User: The target is 7,8-dihydroneopterin aldolase from Vulcanimicrobiota bacterium.

Target sequence: MDRITLRGVRAYGRHGYAAAERERRQVFAIDLSAEIDLRGAASSDDLSQTMDYASLHARLVHVVASTSYALLERLAADLLDAVFDDRRVVSAELTLSKPGILDGATPSVTLERFNPRYEAP

Starting nanobody, numbered sequentially along its chain: QVQLQESGGGLVQAGGSLRLSCAASGQGVEEYAMGWFRQAPGKEREFVALIRPGGGKIYYADSVQGRFTISRDNAETTVYLQMNSLKPEDTAVYYCAALYLSRDSRRVPYWYWGQGTQVTVSS

Predicted starting complex, target first:
């Protein structure tokens, strides 16, 4: 199955287990790979037959900016839920990181999910 | 075309287990992803689990992760759902589903559905 990828998304939000962490904006990094049939877009050159990656980028940034969670896993689930608003997406893999926050080390979570809203064309 | 036949539903006490089976027949069924959806009264049908062919990826809904296990026989014509630690909220009609996800340009993805089997979990 074909895939769309969006790597290195930087987004700012207030997330963290400690309450103080949720009082300030931090940078988060997102990598996304979504399984979607691209044959229609490849043959037609029609944006409506694929995911608009500029719109996808904006939606991911918005989720990070407009929510506040304790766990990376919870935020990553919300990010995937936003990806799955497109019912053409079959499945997706999303990695969410806090770059360098552990004395230079980067904690991250990766979620892989089937889109429960997937509709075959 | 694919036909799906579920079995193994029934009444069970909370904390108990059931194993559902779904036999698939038809041309090329071993190439299909197979899985389970469920529908409780007054609710929309929801995804439970899916297994891709050829030892492929397995997916679970968050609500069943760690409690349910999907598996498939070596011939890839029967899918099983082992349901452990059952809760009253697992009460639903469980539907077997099959989906063709091949890259074959002449085939369009299409869902096939079984008739469903009732699972009732009493408290």
């Amino acid at each position: 199955m074909d895939r769309i990828t969006l790597r290195g998304v930087r987004a700012y939000g207030r997330h963290g287990y400690a309450a103080a962490e949720r009082e300030r904006r931090q940078v988060f990094a997102i990598d996304l790979s979504a399984e979607i049939d691209l044959r229609g877009a490849a043959s037609s050159d029609d944006l409506s037959q694929t995911m608009d990656y500029a719109s996808l980028h904006a939606r991911l940034v918005h989720v990070v900016a407009s929510t506040s969670y304790a766990l990376l896993e919870r935020l990553a689930a919300d990010l995937l839920d936003a990806v799955f608003d497109d019912r053409r997406v079959v499945s997706a893999e999303l990695t969410l990181s806090k770059p360098g926050i552990l004395d230079g080390a980067t904690p991250s979570v990766t979620l892989e999910r089937f889109n429960p809203r997937y509709e075959a064309p | 075309q694919v036909q799906l036949q579920e079995s193994g539903g029934g009444l069970v006490q909370a904390g108990g287990s059931l194993r559902l089976s779904c036999a698939a027949s038809g041309q090329g069924v071993e190439e299909y992803a197979m899985g389970w959806f469920r529908q409780a009264p007054g609710k929309e049908r929801e995804f439970v689990a899916l297994i891709r062919p050829g030892g492929g990826k397995i997916y679970y809904a968050d609500s069943v992760q760690g409690r349910f296990t999907i598996s498939r026989d070596n011939a890839e014509t029967t899918v099983y759902l082992q349901m452990n630690s059952l809760k009253p909220e697992d009460t639903a009609v469980y539907y077997c589903a099959a989906l063709y996800l091949s890259r074959d340009s002449r085939r369009v993805p299409y869902w096939y559905w079984g008739q469903g089997t009732q699972v009732t979990v009493s408290s």

All structures and binding outcomes discussed here are computed predictions, not measurements.

The first change is L101E in CDR3, where the binder's Leu101 rests against the target's Met1 and Val90. How does the mutant fare?

Model: It ranks far lower than the starting design, which remains the incumbent. No reliable bound pose emerges. Met1 and Val90 offer a nonpolar surface, so glutamate would probably have to shed water there with little to compensate its charge.

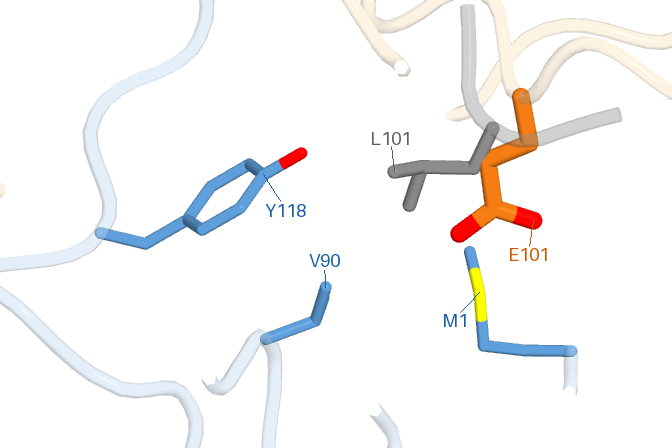
L101E beside target Met1, Val90 and Tyr118, with the old side chain in gray, the new one in orange and target residues in blue. These views use one predicted model apiece and draw its polar contacts as dashes; the text goes by what most predictions agree on, which may be fewer bonds.

User: In CDR2, Leu50 lies against the target's Phe114. What does L50I do?

Model: The ranking hardly moves, and leucine stays. Ile50 still meets Phe114, although the binder's Pro109 loses its packing against target Pro121. A hydrophobic side chain of the same size seems to serve equally well.

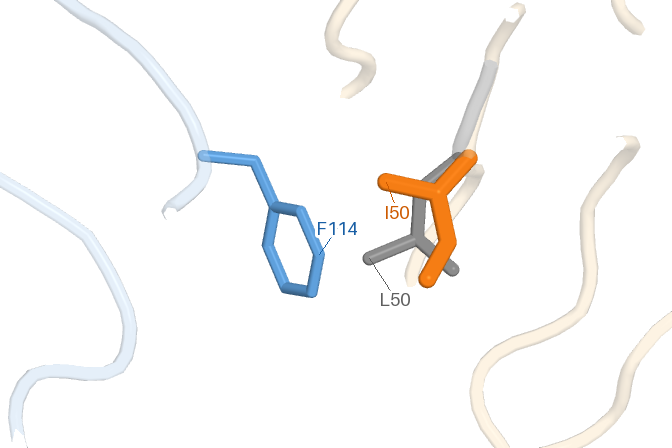
L50I next to target Phe114.

User: What about V108I? This CDR3 valine only grazes the target's Pro121.

Model: The mutant is about level with the incumbent and is not kept. Isoleucine makes the same glancing contact, so its extra carbon apparently adds little.

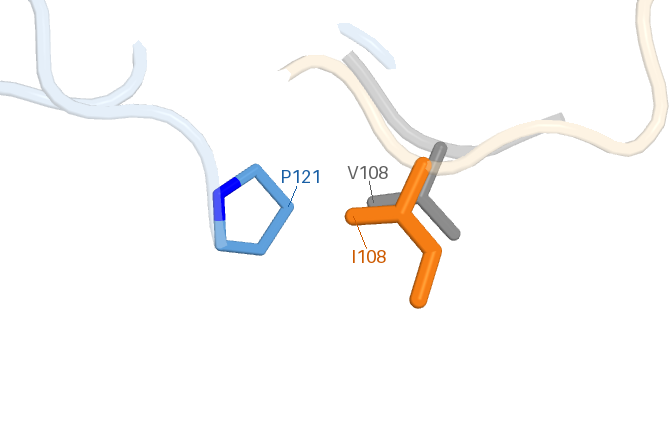
V108I near target Pro121.

User: L99K replaces a CDR3 leucine that sits against the target's Tyr118. What happens?

Model: This is a poorer predicted binder, so Leu99 stays. The mutant cannot be placed on the target with confidence. The tyrosine ring likely suits a branched, nonpolar partner better than a flexible chain with a charged tip.

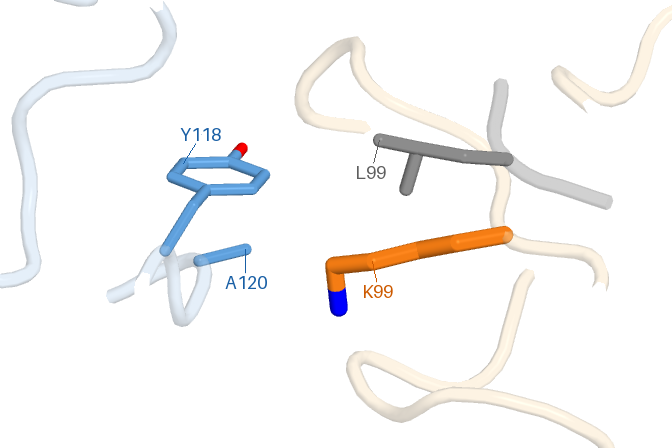
L99K with target Tyr118 and Ala120.

User: Tyr110 in CDR3 just brushes the target's Ala120. How does Y110K compare?

Model: It ranks higher and becomes the incumbent. Lys110 touches Ala120 just as lightly, so the contacts do not explain the gain.

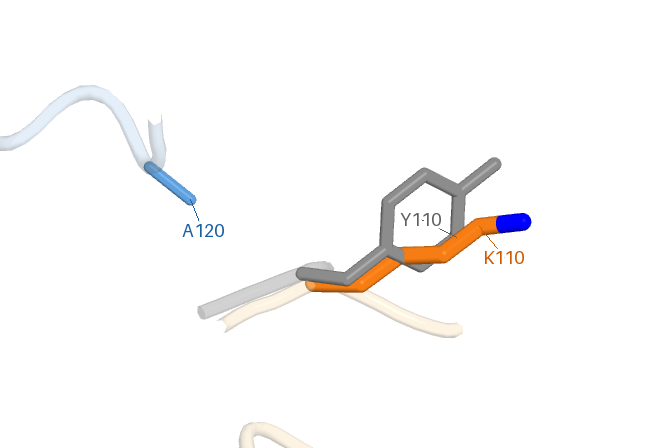
Y110K near target Ala120.

User: Tyr59 in CDR2 lies across the target's Ser91, Arg113 and Phe114. What comes of Y59T?

Model: A much poorer predicted binder results, and the change is dropped. There is no dependable pose to inspect. Threonine keeps a hydroxyl group, but it is probably too short to cover the strand residues that the aromatic ring spans.

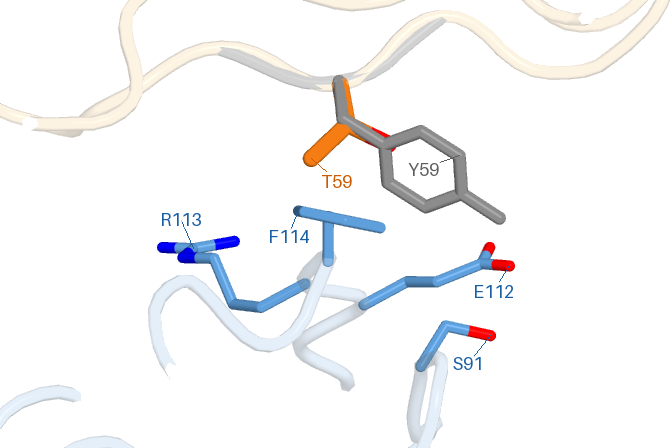
Y59T laid onto the earlier design's pose, with target Ser91, Glu112, Arg113 and Phe114.

User: One mutant combines R52K, L101F, R107T and P109I. In the incumbent, Arg52 of CDR2 forms a salt bridge with target Glu35, and Leu101 contacts target Met1 and Val90. Also in CDR3, Arg107 grazes target Arg39, while Pro109 skims target Tyr118, Ala120 and Pro121. Where does it rank?

Model: Far lower, and none of the changes is kept. No convincing complex is predicted. Lysine might reach Glu35 less well, or phenylalanine might crowd Val90, but the effects cannot be separated.

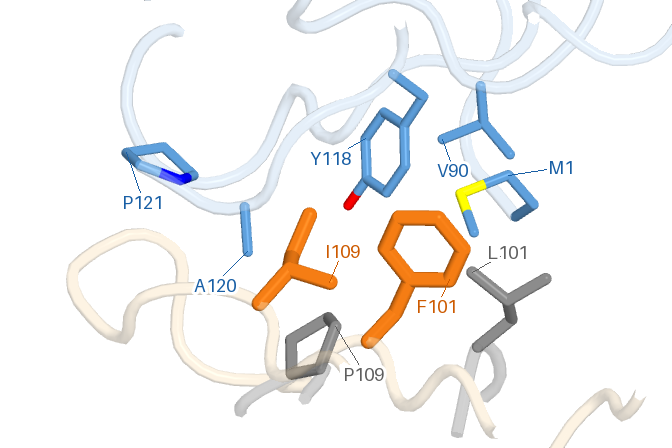
L101F and P109I with target Met1, Val90, Tyr118, Ala120 and Pro121.

User: How about Y59Q, which puts glutamine in place of the ring covering target Ser91, Arg113 and Phe114?

Model: It ranks lower, so tyrosine stays. Gln59 lies against Arg113 and Phe114 and hydrogen-bonds to the Phe114 backbone, but the pose shifts. Binder Arg106 gains a backbone hydrogen bond to target Arg39, and Pro109 gains one to target Tyr118, along with packing against Met1.

Meanwhile, the salt bridges from binder Arg52 and Asp62 to target Glu35 and Arg113 disappear, and Leu101 leaves Met1. The rigid ring may help seat the nanobody in a way that the new hydrogen bonds cannot replace.

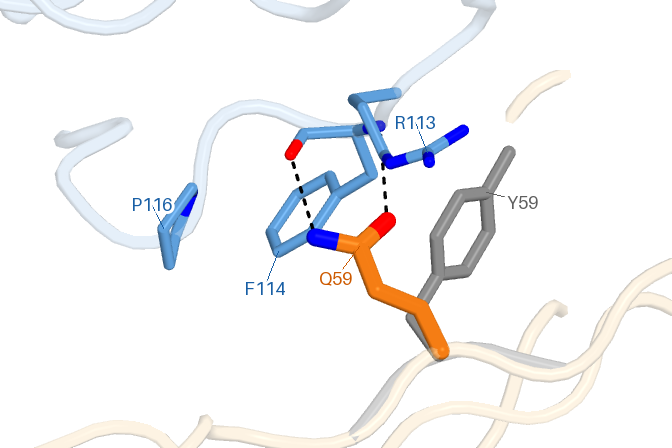
Y59Q with target Arg113, Phe114 and Pro116, the old binder laid onto the new pose.

User: Asp104 in CDR3 has no consistent contact with the target. Does D104L matter?

Model: It ranks about the same and is not adopted. Leu104 finds no steady partner either, which may be why the swap matters so little. Elsewhere, binder Trp111 gains a hydrogen bond to the backbone of target Tyr118, while Leu101 loses contact with target Met1.

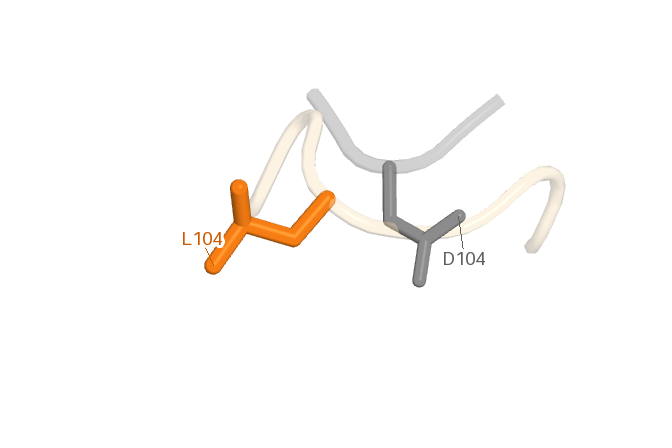
D104L, with no target residue close enough to be drawn.

User: Next, L50S, L101I, D104V and S105L come together. Leu50 contacts target Phe114, Leu101 contacts target Met1 and Val90, Asp104 has no steady partner, and Ser105 brushes target Arg39. What is the result?

Model: The mutant is a far poorer predicted binder, and the incumbent stands. Its placement on the target is uncertain. A small, polar serine beside Phe114 is a plausible cause, though the CDR3 changes may share the blame.

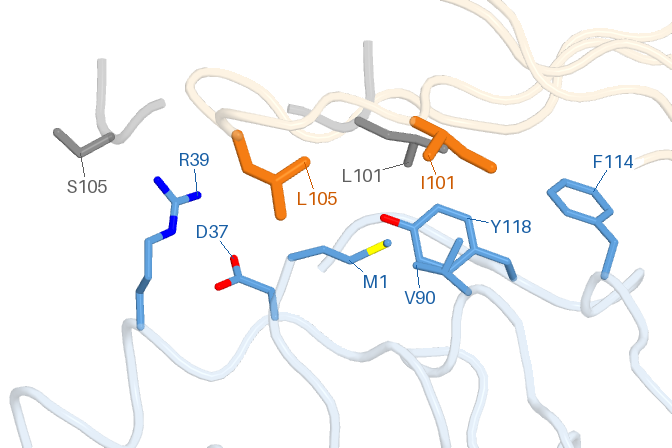
L101I and S105L with target Met1, Asp37, Arg39, Val90, Phe114 and Tyr118.

User: And S105P alone, at the serine that lightly touches target Arg39?

Model: There is no real difference in rank, so Ser105 stays. Proline keeps the faint contact with Arg39, suggesting that the loop tolerates a stiffer backbone here and does not need the hydroxyl.

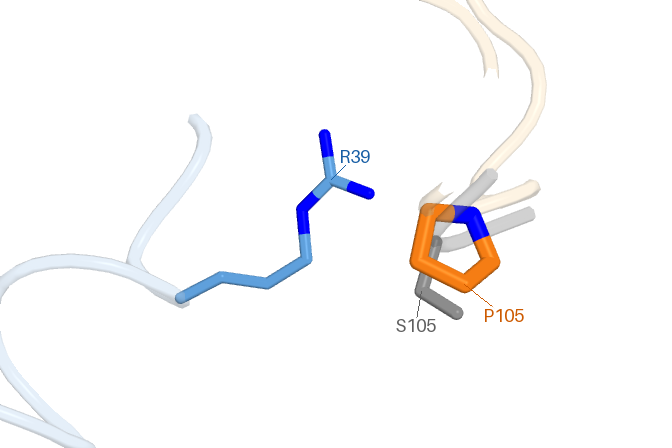
S105P near target Arg39.

User: E31K reverses a charge in CDR1, where Glu31 makes no lasting target contact. How does it do?

Model: It is a better predicted binder, and Lys31 joins Lys110 in the incumbent. The new lysine has no steady contact either, so no direct interaction accounts for this. A longer-range electrostatic effect is possible, but that is conjecture.

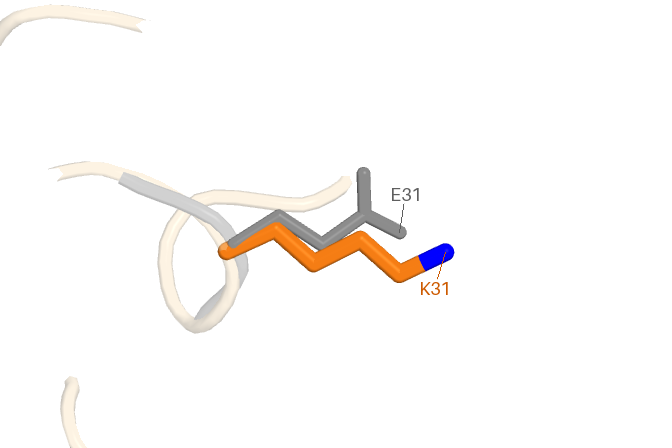
E31K, with no target residue near enough to be shown.

User: S105N, R106P, R107E and V108P rewrite a stretch of CDR3. In the incumbent, Ser105 and Arg107 graze target Arg39, while Arg106 and Val108 have no steady contacts. How does this mutant compare?

Model: It ranks higher, and all four changes are carried forward. Asn105 and Glu107 form backbone hydrogen bonds to Arg39, Pro106 brushes that same arginine, and Pro108 settles against target Pro121. Nearby, binder Leu99 now reaches target Phe114, and binder Pro109 meets target Met1 and makes a backbone hydrogen bond to Tyr118.

Prolines restrict backbone motion, so the new stretch may favor a shape that presents its main chain to the target. No single change can be given the credit.

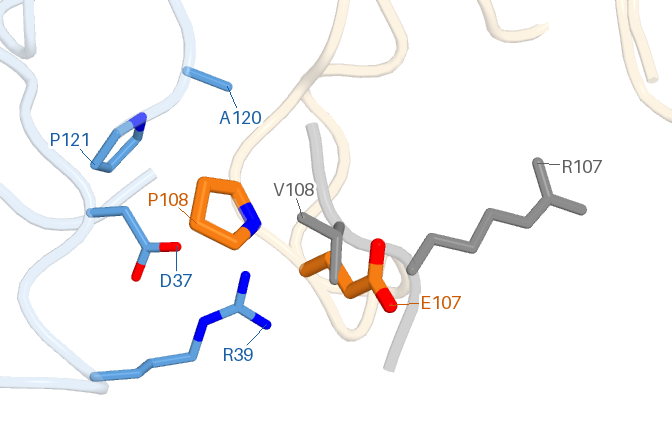
V108P and R107E with target Asp37, Arg39, Ala120 and Pro121, the old binder laid onto the new pose.

User: L50Y puts an aromatic ring where leucine meets target Phe114. What follows?

Model: The mutant ranks much lower and is set aside. Tyr50 still contacts Phe114, binder Arg52 gains a hydrogen bond to target Ser91, and Tyr59 gains packing against target Glu112. Those contacts do not explain the drop. Perhaps tyrosine is too bulky or too polar for the space that leucine fills.

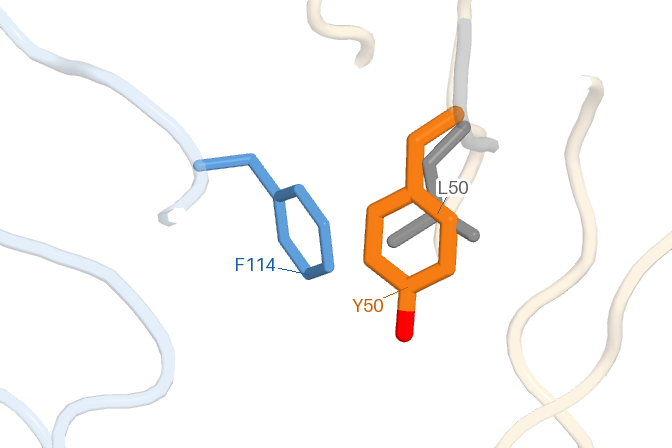
L50Y next to target Phe114.

User: Consider L50I, P108I, P109E and K110Y together. Leu50 contacts target Phe114, and Pro108 contacts target Pro121. Pro109 lies against target Met1 with a backbone hydrogen bond to Tyr118, and Lys110 grazes target Ala120. How does that fare?

Model: It is a much poorer predicted binder, leaving the incumbent in place. Ile50 keeps Phe114, Tyr110 rests on Ala120, and binder Leu101 picks up Tyr118. However, Ile108 and Glu109 have no steady contacts, the backbone hydrogen bonds to target Arg39 vanish, and binder Trp111 loses its packing against Tyr118.

Since L50I alone is neutral in the starting design, the CDR3 changes are the likelier cause. They undo the favorable Y110K and remove prolines that may shape the loop.

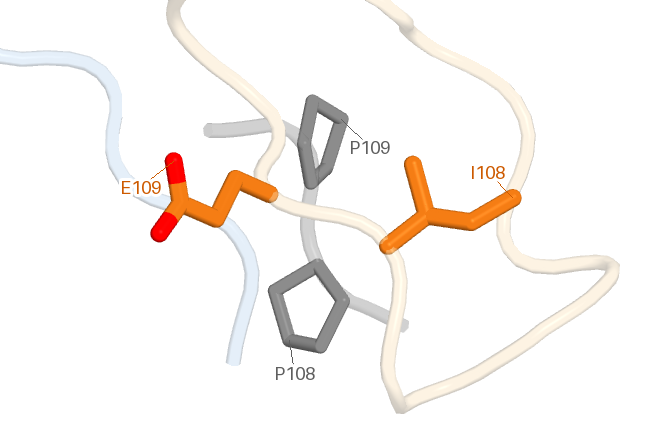
P108I and P109E, the old binder laid onto the new pose, with no target residue close enough to be drawn.

User: What does L50A do at the leucine facing target Phe114?

Model: It ranks lower, and Leu50 is retained. Ala50 has no steady target contact, although binder Arg103 gains a backbone hydrogen bond to target Arg39. Alanine is probably too short to reach the ring. Taken with isoleucine and tyrosine, this points to a preference for a medium-sized aliphatic side chain.

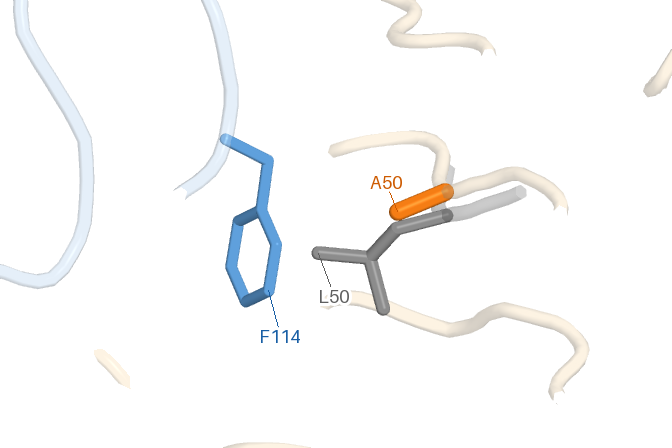
L50A with target Phe114.

User: Leu99 now contacts both Phe114 and Tyr118 of the target. How does L99V compare?

Model: Valine gives a poorer predicted binder and is not kept. It loses Phe114 and only skims Tyr118. Binder Leu101 picks up Tyr118, while Arg103 meets target Asp2 and makes a backbone hydrogen bond to Arg39. However, Glu107 loses its own bond to Arg39, and Pro108 and Pro109 come away from target Pro121 and Met1.

Being nonpolar seems insufficient here: leucine's extra reach likely both bridges the rings and supports the rest of the loop.

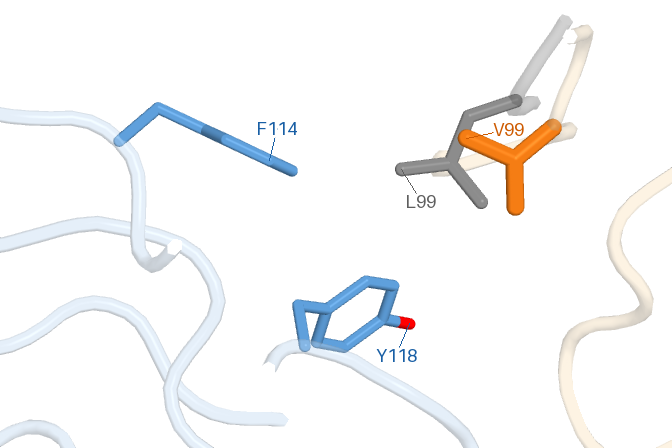
L99V with target Phe114 and Tyr118.

User: And Y59G, where the incumbent's tyrosine lies against target Arg113 and Phe114?

Model: That mutant ranks far lower, so the incumbent holds. Gly59 makes no steady contact, binder Asp62 loses its salt bridge with Arg113, and Leu99 loses Phe114, although Arg52 gains a hydrogen bond to target Ser91. As with threonine and glutamine, the likely problem is the absence of a broad ring over the target's strand.

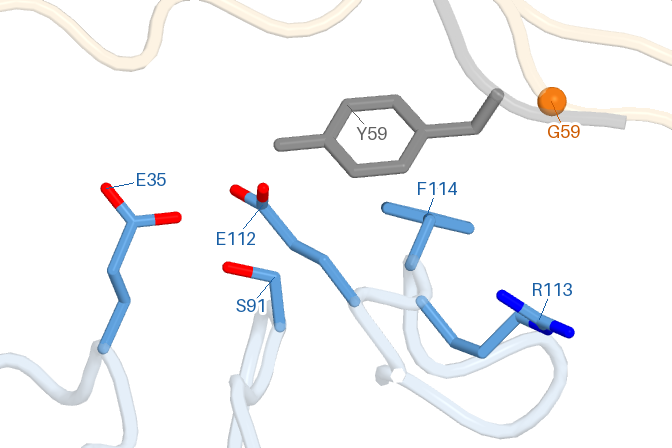
Y59G with target Glu35, Ser91, Glu112, Arg113 and Phe114.

User: Which design is best overall?

Model: The incumbent carrying E31K, S105N, R106P, R107E, V108P and Y110K ranks far higher than the start, though confidence in its predicted interface is only moderate.

Its sequence is: QVQLQESGGGLVQAGGSLRLSCAASGQGVEKYAMGWFRQAPGKEREFVALIRPGGGKIYYADSVQGRFTISRDNAETTVYLQMNSLKPEDTAVYYCAALYLSRDNPEPPKWYWGQGTQVTVSS

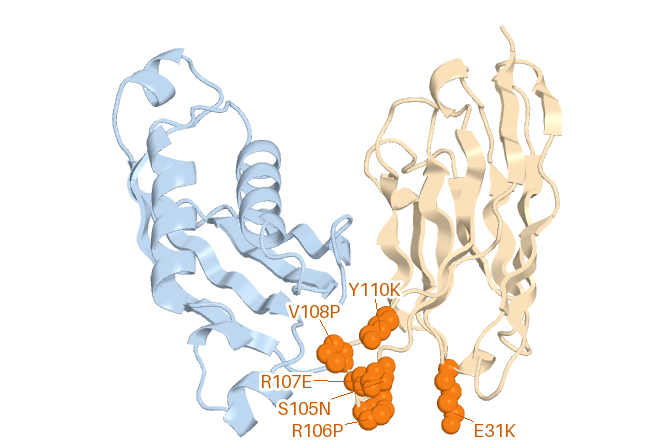
The whole final complex, with the target in pale blue, the binder in pale orange and side chains that differ from the start as orange spheres.

User: What does this target want from a binder?

Model: The predictions favor a hydrophobic cluster around the target's Phe114 and Tyr118. On the binder, that means tyrosine at 59, leucine or isoleucine at 50 and leucine at 99, with nonpolar Leu101 against target Val90. Binder Phe47 and Trp111 complete the cluster, while Arg52, Lys57 and Asp62 form salt bridges with target Glu35, Glu112 and Arg113, respectively, though no mutant isolates their contributions.

In CDR3, the predictions favor Asn105, Pro106, Glu107 and Pro108 as a group, followed by Pro109. This stretch offers backbone hydrogen bonds to target Arg39 and Tyr118, and proline rings to Met1 and Pro121. Lysines at binder positions 31 and 110 are also preferred, for reasons the contacts leave open.

The changes to avoid are charges on the nonpolar patch, as in L99K and L101E, smaller side chains at 50, 59 or 99, a bulky tyrosine at 50, and probably the loss of the prolines at 108 and 109.